# Fitting an antibody to the charged face of an ArsR/SmtB regulator

A surface rich in charged and polar side chains is awkward to bind, because water already satisfies those groups and a binder must compensate for any water it displaces. This site, on a bacterial metalloregulator of the ArsR/SmtB transcription factor family, mixes arginines, glutamines and serines with a few nonpolar residues. The binder is an antibody Fv, numbered sequentially along each chain.

Target sequence: METITLHHSAPQAVSLLKAMANERRLLILCYLLEGELSVGTMSDRLELSQSALSQHLAWLRRDGLVATRKESQTVFYRLRSQEVKSMIQLLQQMYC

Starting design: VH: EVQLQESGPGLVKPGGSLSLSCAASGFTFFTAYMSWVRQTPERGLEWVAYINGRGTPEYAPSTVKGRFTVSRDNAKNTLYLQMNSLTSEDTAVYYCAAESTDVAAAFAYWGQGTLVTVSS VL: DIQMTQSPASLSASVGDRVTITCRASENVYGLLAWYQQKPGKSPKLLVYNAKNKAEGVPSRFSGSGSGTDFSLTISSLQPEDFATYYCQHYGADTLTFGSGTKLEIK

In silico complex, binder last:
Amino acid sequence: METITLHHSAPQAVSLLKAMANERRLLILCYLLEGELSVGTMSDRLELSQSALSQHLAWLRRDGLVATRKESQTVFYRLRSQEVKSMIQLLQQMYC
Amino acid sequence: EVQLQESGPGLVKPGGSLSLSCAASGFTFFTAYMSWVRQTPERGLEWVAYINGRGTPEYAPSTVKGRFTVSRDNAKNTLYLQMNSLTSEDTAVYYCAAESTDVAAAFAYWGQGTLVTVSS
Amino acid sequence: DIQMTQSPASLSASVGDRVTITCRASENVYGLLAWYQQKPGKSPKLLVYNAKNKAEGVPSRFSGSGSGTDFSLTISSLQPEDFATYYCQHYGADTLTFGSGTKLEIK
């Protein structure tokens, strides 16, 4: 690795931006800024079926943007990292 | 045309190590989510490990006891699996698999598989 | 981990038959379920994803159905090339689990 950190990290940054480059996934991440949410709660707020929502959540989970916690039969999602939170907060301030 | 080709078969003694590789072509590798899946007649198909385009891994709990490491080289379009402290339970056919760009964790593309034998 | 119970373990049928293979998850997988076909000596081939969506190039005789914890793969008119082992797989949680397989044999 040489002198400019951003140039060496560009593929990682592009991959993260691509994971977020979907209107539904971006809205999911925005809702999760408030804290953990269940699939049912997010489904209601986004007006998506739980199946459709879960397809987006699977992408976010496998890309490492969200983490899960299970309580009985309910799965809760939260933002996985501070860098994801910070980026979503910036977008929220700019466009919301 | 998507192609995934695992390294050739391996024979290793218990306690030994082996590194598998998978050469990929026909798709944009650095954004693809990649997995290793293994198979035996007794246990069927078993997911081993996954790695996203950024190189962040996830492991099946039974294999994550510090023995296996998945990695990728996006410049060489190659997926790797380092396997240490091998036992006879690790004998299996190992598949390289790629997820569809439209569906997380559904394995749209598979290699031909490579046999790993752990035996005295 | 989410357990996948696949049934039957084996099934004998004739060309032209309609067959149904089932898969039950121990917990809700939110429709995040795939079906694979595997012939002896070959790698698995994706047939269905998200419970109901056929993969590219899969014949129309294959269909997936189900929701929640109960899922089915149906072959409406069995062809000679359909004799294989079929696996379900969920991706509704952090870990991925396959069913034990259903071997479909010629009667």
């Amino acid at each position: 690795m040489e002198t400019i950190t951003l140039h060496h990290s560009a593929p990682q940054a592009v991959s993260l931006l691509k994971a977020m480059a979907n209107e539904r996934r971006l809205l999911i991440l925005c809702y999760l800024l408030e804290g953990e949410l269940s699939v049912g709660t997010m489904s209601d707020r986004l007006e998506l079926s739980q199946s459709a929502l879960s397809q987006h959540l699977a992408w976010l989970r496998r890309d490492g943007l969200v983490a899960t916690r299970k309580e009985s039969q309910t799965v809760f999602y939260r933002l996985r990292s501070q860098e994801v939170k910070s980026m979503i907060q910036l977008l929220q301030q700019m466009y919301c | 045309e998507v192609q995934l080709q695992e390294s050739g078969p391996g024979l290793v003694k218990p306690g030994g190590s082996l590194s598998l590789s998978c050469a990929a072509s026909g798709f944009t590798f650095f954004t693809a989510y990649m997995s290793w899946v293994r198979q035996t007649p007794e246990r069927g198909l078993e997911w081993v490990a996954y790695i996203n385009g950024r190189g962040t891994p996830e492991y099946a709990p039974s294999t994550v006891k510090g023995r296996f490491t998945v990695s990728r080289d996006n410049a060489k379009n190659t997926l790797y699996l380092q396997m240490n402290s091998l036992t006879s339970e690790d004998t299996a056919v190992y598949y390289c698999a790629a997820e569809s760009t439209d569906v997380a964790a559904a394995f749209a593309y598979w290699g031909q598989g490579t046999l790993v034998t752990v035996s005295s | 981990d989410i357990q996948m119970t696949q049934s039957p373990a084996s099934l004998s049928a004739s060309v032209g038959d309609r067959v149904t293979i089932t898969c039950r998850a121990s917990e809700n997988v939110y429709g995040l379920l795939a079906w694979y076909q595997q012939k002896p000596g070959k790698s698995p081939k994706l047939l269905v994803y998200n419970a109901k969506n056929k993969a590219e190039g899969v014949p129309s005789r294959f269909s997936g159905s189900g929701s929640g914890t109960d899922f089915s793969l149906t072959i409406s008119s069995l062809q000679p090339e359909d004799f294989a082992t079929y696996y379900c797989q969920h991706y509704g949680a952090d870990t991925l689990t396959f069913g034990s397989g259903t071997k479909l044999e010629i009667k």

All structures and binding outcomes here are computed, and none is measured.

At the start, the heavy chain meets the target helix bearing A58, W59, R62 and D63, and reaches target Q12 and S15. The light chain covers target V39, S54, Q55, R61, T68 and K70. Each trial makes several replacements in the parent, the best design so far, and is judged against it.

## The heavy loops along the target helix

Trial 1, heavy N52->Q / heavy F107->Y, is predicted to bind worse. In the parent, heavy N52 lies against target D63 and hydrogen bonds to its backbone, while heavy F107 has no consistent target contact. Glutamine's extra methylene may misplace the amide, but the variant cannot be positioned reliably, so either replacement could be responsible. The parent stays.

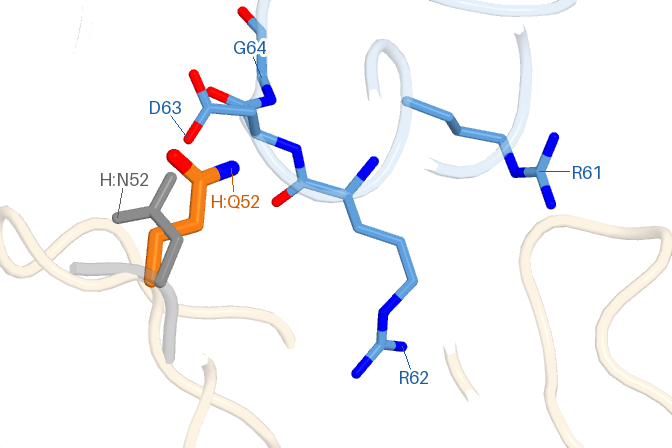
Heavy N52->Q laid onto the parent's pose, with the old side chain gray, the new one orange, and target R61, R62, D63 and G64 blue. Only one of the repeated predictions is pictured each time, with dashes for its possible hydrogen bonds; the text follows the consensus of the predictions, so the two can differ.

Trial 2, heavy T31->Y / heavy A104->P, is predicted to bind better. Where threonine only grazes target K18, tyrosine rests against both V14 and K18. Proline keeps alanine's contact with target W59, though not that with A58. The aromatic ring may bury more surface and the proline may stiffen its loop, but their contributions cannot be separated. Both are carried forward.

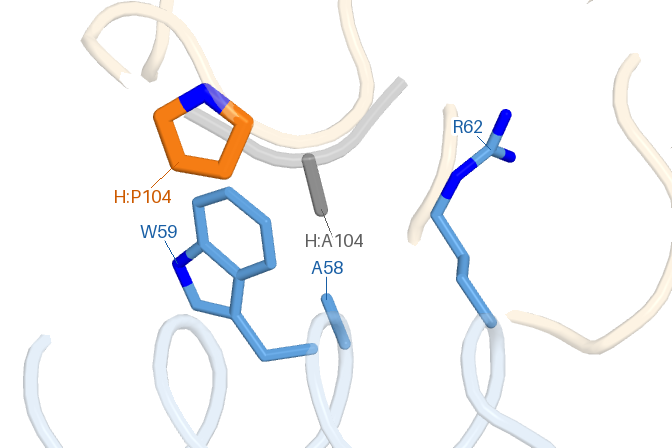
Heavy A104->P beside target A58, W59 and R62.

## The light loops and the charged pairs

With trial 3, light Y30->G / light Y91->R, predicted affinity is far lower. The parent's light Y30 covers target V39, Q50 and S54, and the backbone of light Y91 hydrogen bonds to target R61. No dependable structure emerges for the variant. Plausibly, glycine gives up the covered surface while arginine brings a repelling charge near R61. Neither is kept.

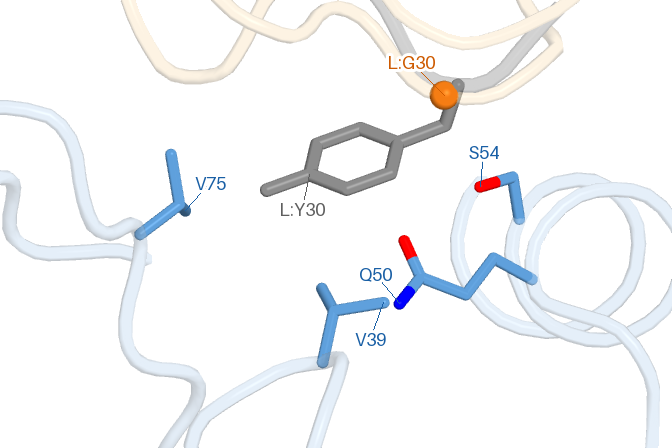
Light Y30->G beside target V39, Q50, S54 and V75.

Trial 4 combines heavy E99->D / light Y91->S / light L96->W and is inferior by the score. In the parent, heavy E99 forms a salt bridge with target R62, light L96 brushes that arginine, and light Y91 bonds to R61. A shorter acid, a lost ring or a bulky indole might each disturb this cluster, but the new contacts are uncertain. The parent stands.

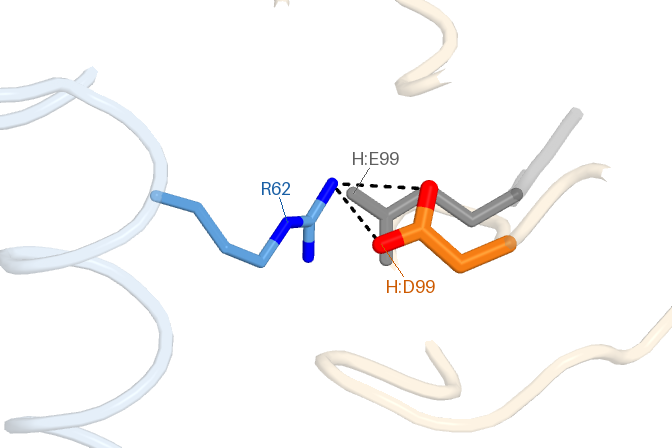
Heavy E99->D beside target R62.

Trial 5, heavy R54->M / heavy A105->Y / light Y30->T, is predicted to be deleterious and is dropped. Heavy R54 touches target S15 and holds D63 by a salt bridge and a hydrogen bond, while heavy A105 sits against target R62. Methionine cannot pair with an acid, and threonine probably covers less of the target than light Y30 does. Without a trustworthy placement, the cause stays open.

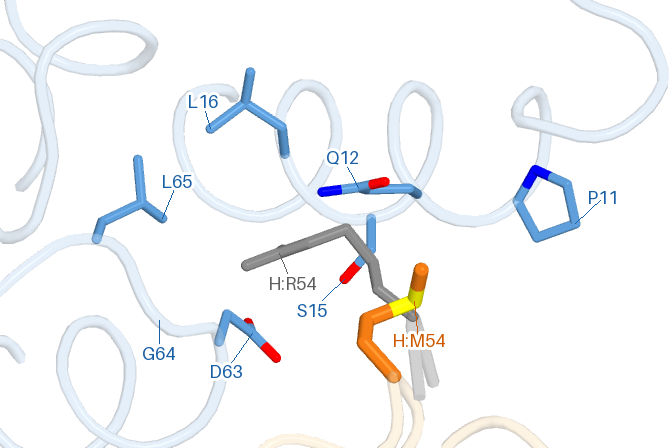
Heavy R54->M near target Q12, S15 and D63.

In trial 6, light Y30->S / light A93->Q / light D94->H, predicted affinity is lower, so the parent remains. Its light D94 forms a salt bridge with target R61 and hydrogen bonds to T68, whereas light A93 only skims R61. The variant's arrangement is unresolved, but losing that acid, or the light Y30 ring over target V39, is a reasonable explanation.

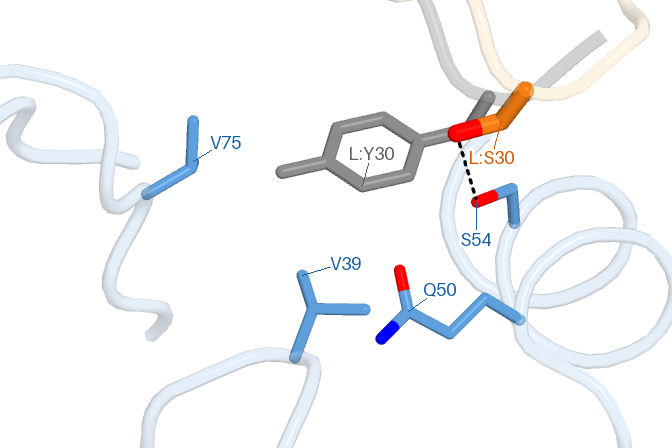
Light Y30->S with target V39, Q50, S54 and V75.

## The tip of CDR-H3 and its surroundings

Trial 7, heavy P104->F / light N50->Y, is predicted to bind far worse. The parent sets heavy P104 against target W59 and light N50 against target Q55. Large rings may crowd these places, and removing proline may loosen the loop, though no reliable complex is available to check either idea. Both replacements are discarded.

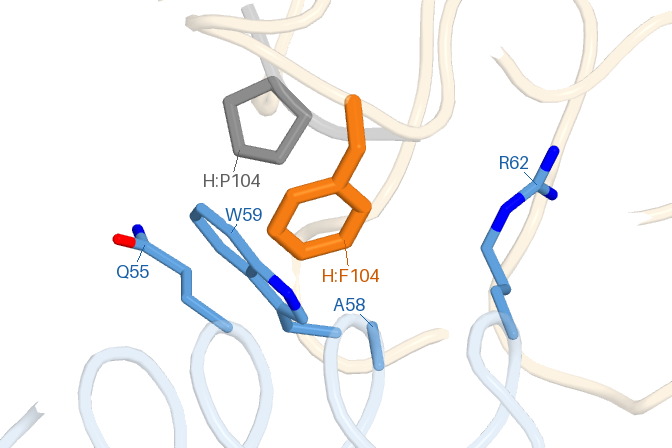
Heavy P104->F near target Q55, A58, W59 and R62.

Trial 8, heavy T56->I / heavy A105->F, is superior by the score and becomes the parent. Alanine meets only target R62, but phenylalanine spreads across A58, R61 and R62. Arginine's aliphatic stem and flat guanidinium group can both lie against a ring, which may explain the fit. Isoleucine adds a faint touch on target G64 and R80, where threonine has no steady contact, and may also contribute.

The surrounding contacts shift too. Heavy Y33 loses its hydrogen bond to target D63, and both it and heavy Y50 lose their packing against R62. The heavy Y31 backbone now bonds to target R62, light Y30 reaches target V75, and light D94 bonds to the backbone of target T68.

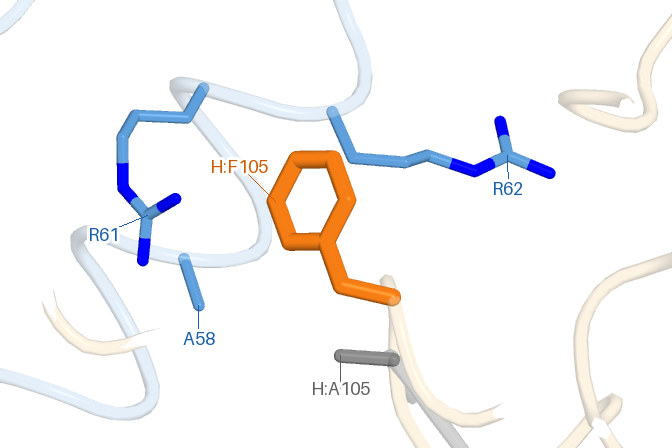
Heavy A105->F beside target A58, R61 and R62.

Trial 9, heavy Y31->E / heavy P104->R / light D94->Y, is predicted to be strongly deleterious. In the parent, heavy Y31 leans on target S15, heavy P104 nestles among target A58, W59 and R62, and light D94 hydrogen bonds to target T68. The variant has no credible docked arrangement. Its arginine may repel R62, and its tyrosine may not fit beside T68. Nothing is carried forward.

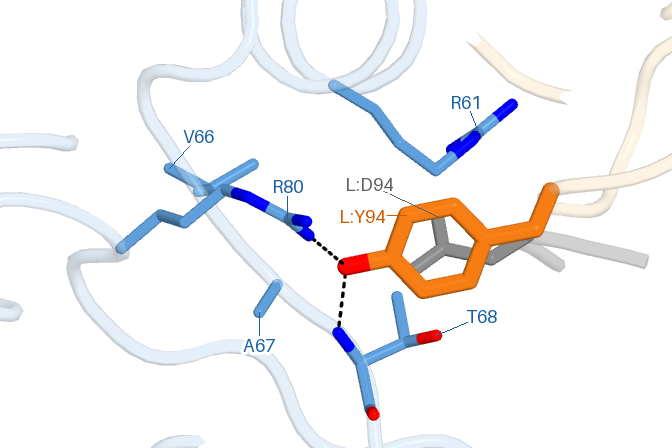
Light D94->Y near target R61, T68 and R80.

## CDR-H1 and CDR-H2 near the target's first helix

Trial 10, heavy R54->N / heavy D102->F, is predicted to be neutral and is not adopted. Asparagine keeps contact with target Q12 but gives up S15 and the hydrogen bond to the D63 backbone. Heavy position 102 only grazes target W59 with either side chain. Unless the replacements offset each other, arginine's extra contacts seem to add little in this parent.

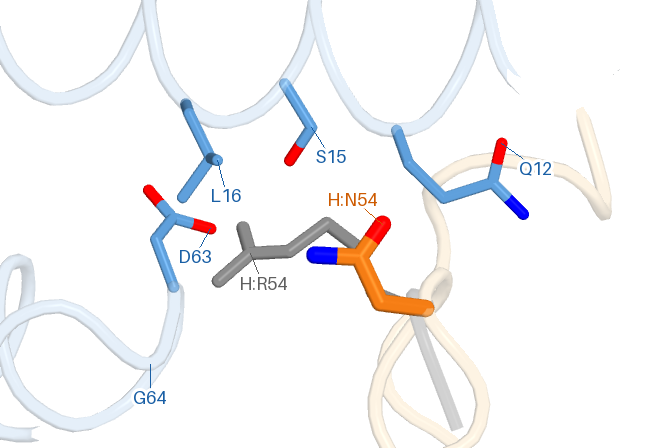
Heavy R54->N near target Q12, S15 and D63.

With trial 11, heavy Y31->T / heavy Y33->L / heavy R54->L, predicted affinity is higher. The restored heavy T31 loses contact with target S15 but keeps the backbone hydrogen bond to R62. Heavy L33 settles against target R62, which tyrosine only brushes in the parent. Heavy L54 retains target Q12 while losing S15 and D63, and a salt bridge between heavy E58 and target R80 also disappears.

Closer nonpolar packing around target R62 may outweigh these losses, since exposed polar pairs must compete with water. No replacement is isolated here, and all three enter the parent.

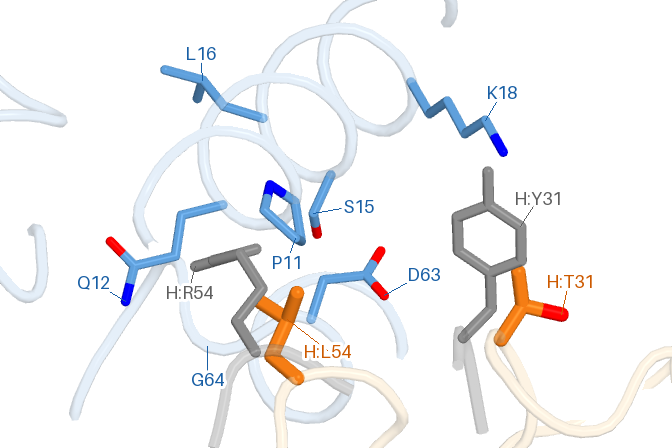
Heavy R54->L / heavy Y31->T near target Q12, S15, K18 and D63.

## CDR-L3 and the rim of the site

Trial 12, heavy G53->K / light A93->T, leaves predicted affinity about the same. Unlike glycine, lysine reaches the target, hydrogen bonding to S15 and forming a salt bridge with D63. Threonine keeps alanine's backbone bond to target R61 and adds contact with K70 and V75. Light E27 meets target Q73, while heavy T31 loses its bond to target R62. That loss, or the cost of dehydrating lysine, may cancel the gains. The parent is retained.

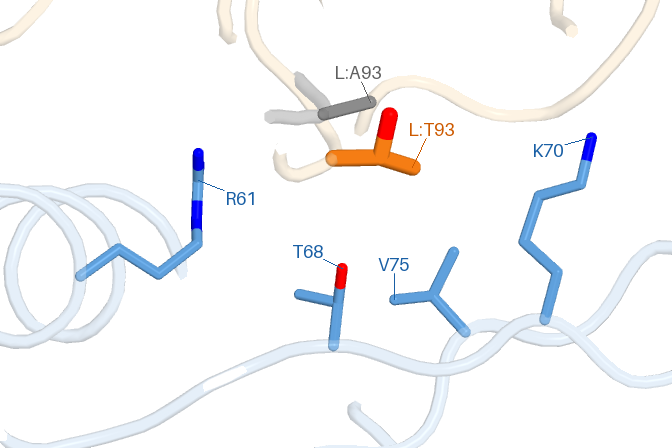
Light A93->T beside target R61, T68, K70 and V75.

Trial 13, light N50->S / light A93->Q, is level with the parent by the score and is not kept. Serine largely withdraws from target Q55, glutamine preserves the backbone bond to target R61, and light E27 again reaches target Q73. This tolerance of glutamine suggests that the loss in trial 6 comes from light position 30 or 94.

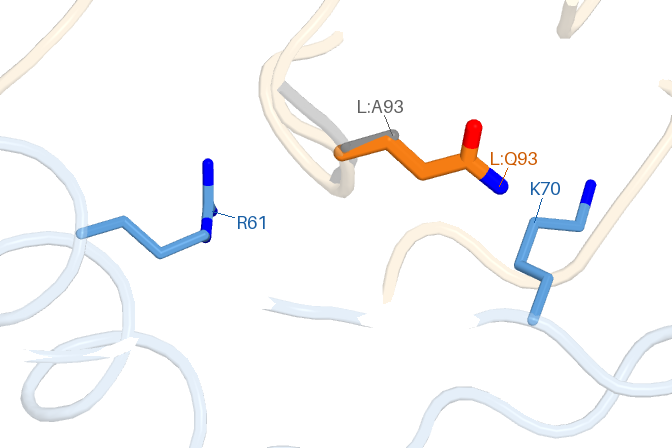
Light A93->Q beside target R61 and K70.

Trial 14, heavy G53->K / heavy E99->D / light A93->T, is predicted to bind about as well as the parent, which stays. Lysine again engages target S15 and D63, but lies near the positive charge of R62, a possible offset. Aspartate keeps the salt bridge to target R62 without glutamate's packing. Threonine keeps the backbone bond to target R61, and light E27 gains contact with target Q73.

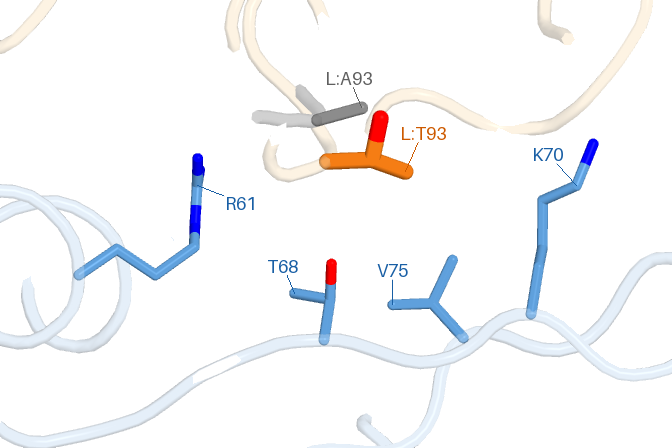
Light A93->T with target R61, T68, K70 and V75.

For trial 15, heavy E99->D / light G31->N / light A93->T, the predicted effect is neutral. Asparagine touches target S51 and Q55 and hydrogen bonds to S54, all contacts that glycine lacks. Heavy I56 closes on target R80, light L32 reaches target A58, and the bonds to target R61 and R62 persist. The contacts do not explain the lack of gain, and the parent is unchanged. Since aspartate is tolerated again, the light replacements look the likelier cause in trial 4.

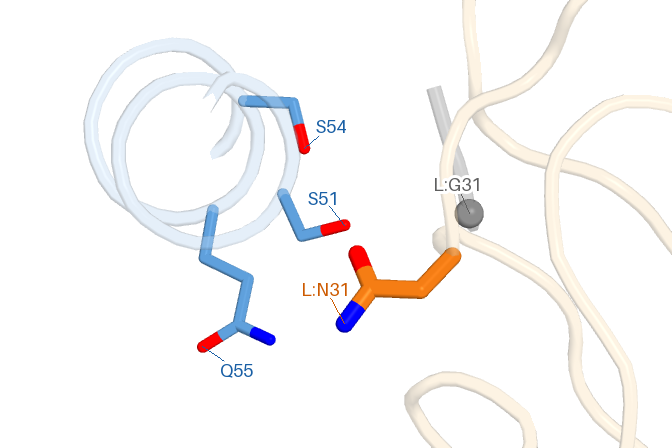
Light G31->N beside target S51, S54 and Q55.

## Around target R61 and R62

Trial 16, heavy A32->G / heavy I56->V / light Y91->L, is far inferior by the score and is rejected. In the parent, heavy A32 and I56 have only glancing contact with target R62 and R80 respectively, and light Y91 bonds to target R61 through its backbone. These contacts hardly explain so large a loss, and the variant's geometry is uncertain. The tyrosine ring or the alanine methyl may help hold a loop in shape.

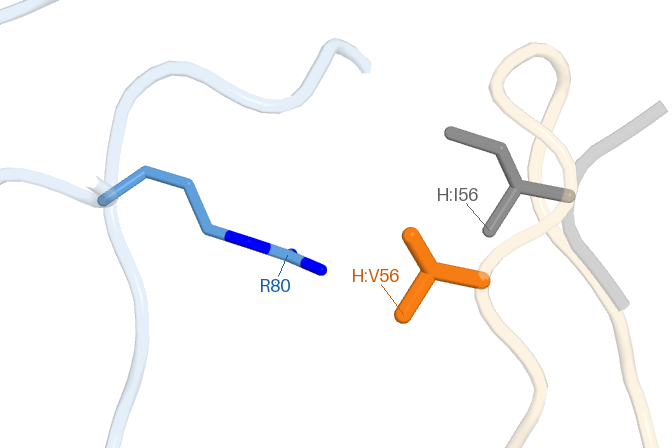
Heavy I56->V beside target R80.

Trial 17, heavy T31->Q / heavy L33->E / heavy P104->M, is predicted to bind far worse, leaving the parent in place. All three parent residues meet target R62, heavy T31 through its backbone and the others through packing. Glutamate might seem a natural partner for arginine, but here it could repel heavy E99, while methionine lacks proline's rigidity. Both ideas are tentative, as the variant cannot be placed with confidence.

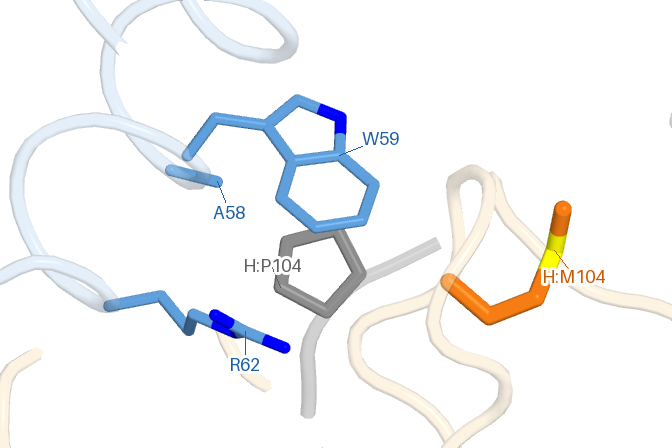
Heavy P104->M laid onto the parent's pose beside target A58, W59 and R62.

## The whole interface

The best design overall comes from trial 11 and is predicted to bind far better than the start. It carries heavy Y33->L / R54->L / T56->I / A104->P / A105->F, with the light chain unchanged, and its interface is modelled with confidence.

Final design: VH: EVQLQESGPGLVKPGGSLSLSCAASGFTFFTALMSWVRQTPERGLEWVAYINGLGIPEYAPSTVKGRFTVSRDNAKNTLYLQMNSLTSEDTAVYYCAAESTDVPFAFAYWGQGTLVTVSS VL: DIQMTQSPASLSASVGDRVTITCRASENVYGLLAWYQQKPGKSPKLLVYNAKNKAEGVPSRFSGSGSGTDFSLTISSLQPEDFATYYCQHYGADTLTFGSGTKLEIK

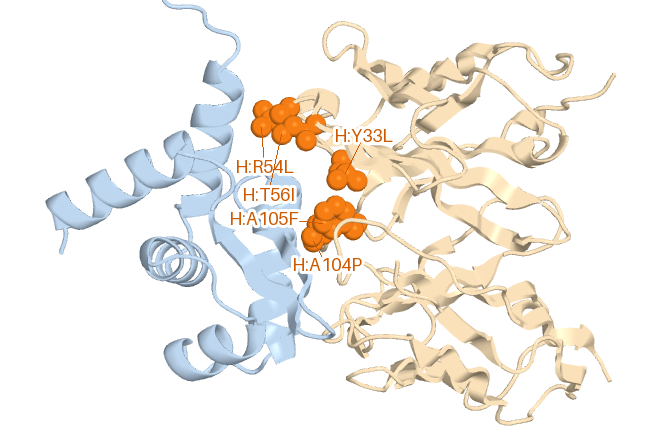
The final complex, with the target pale blue, the binder pale orange, and side chains that differ from the start as orange spheres.

The predictions favor giving each of target R61 and R62 an acidic partner and nonpolar cover. Light D94 pairs with R61 and bonds to target T68, while heavy position 99, as glutamate or aspartate, pairs with R62. The cover comes from leucine at heavy 33, a compact proline at heavy 104 and phenylalanine at heavy 105. Backbone hydrogen bonds from heavy T31, light Y91 and light A93, together with the short amide of heavy N52, complete this centre.

Farther out, the favored design has tyrosine at light 30, an acid at light 27 facing target K70, and aliphatic side chains at heavy 54 and 56. Added polar contacts from heavy 53 or light 31 bring no predicted gain, and light 93 accepts several side chains.

Because replacements always come in groups, the cautions are inferences. Still, every trial that removes light Y30, light Y91, light D94 or heavy P104 is predicted to bind worse, so the predictions favor keeping both rings, the acid and the proline, and avoiding long or bulky side chains at heavy 104.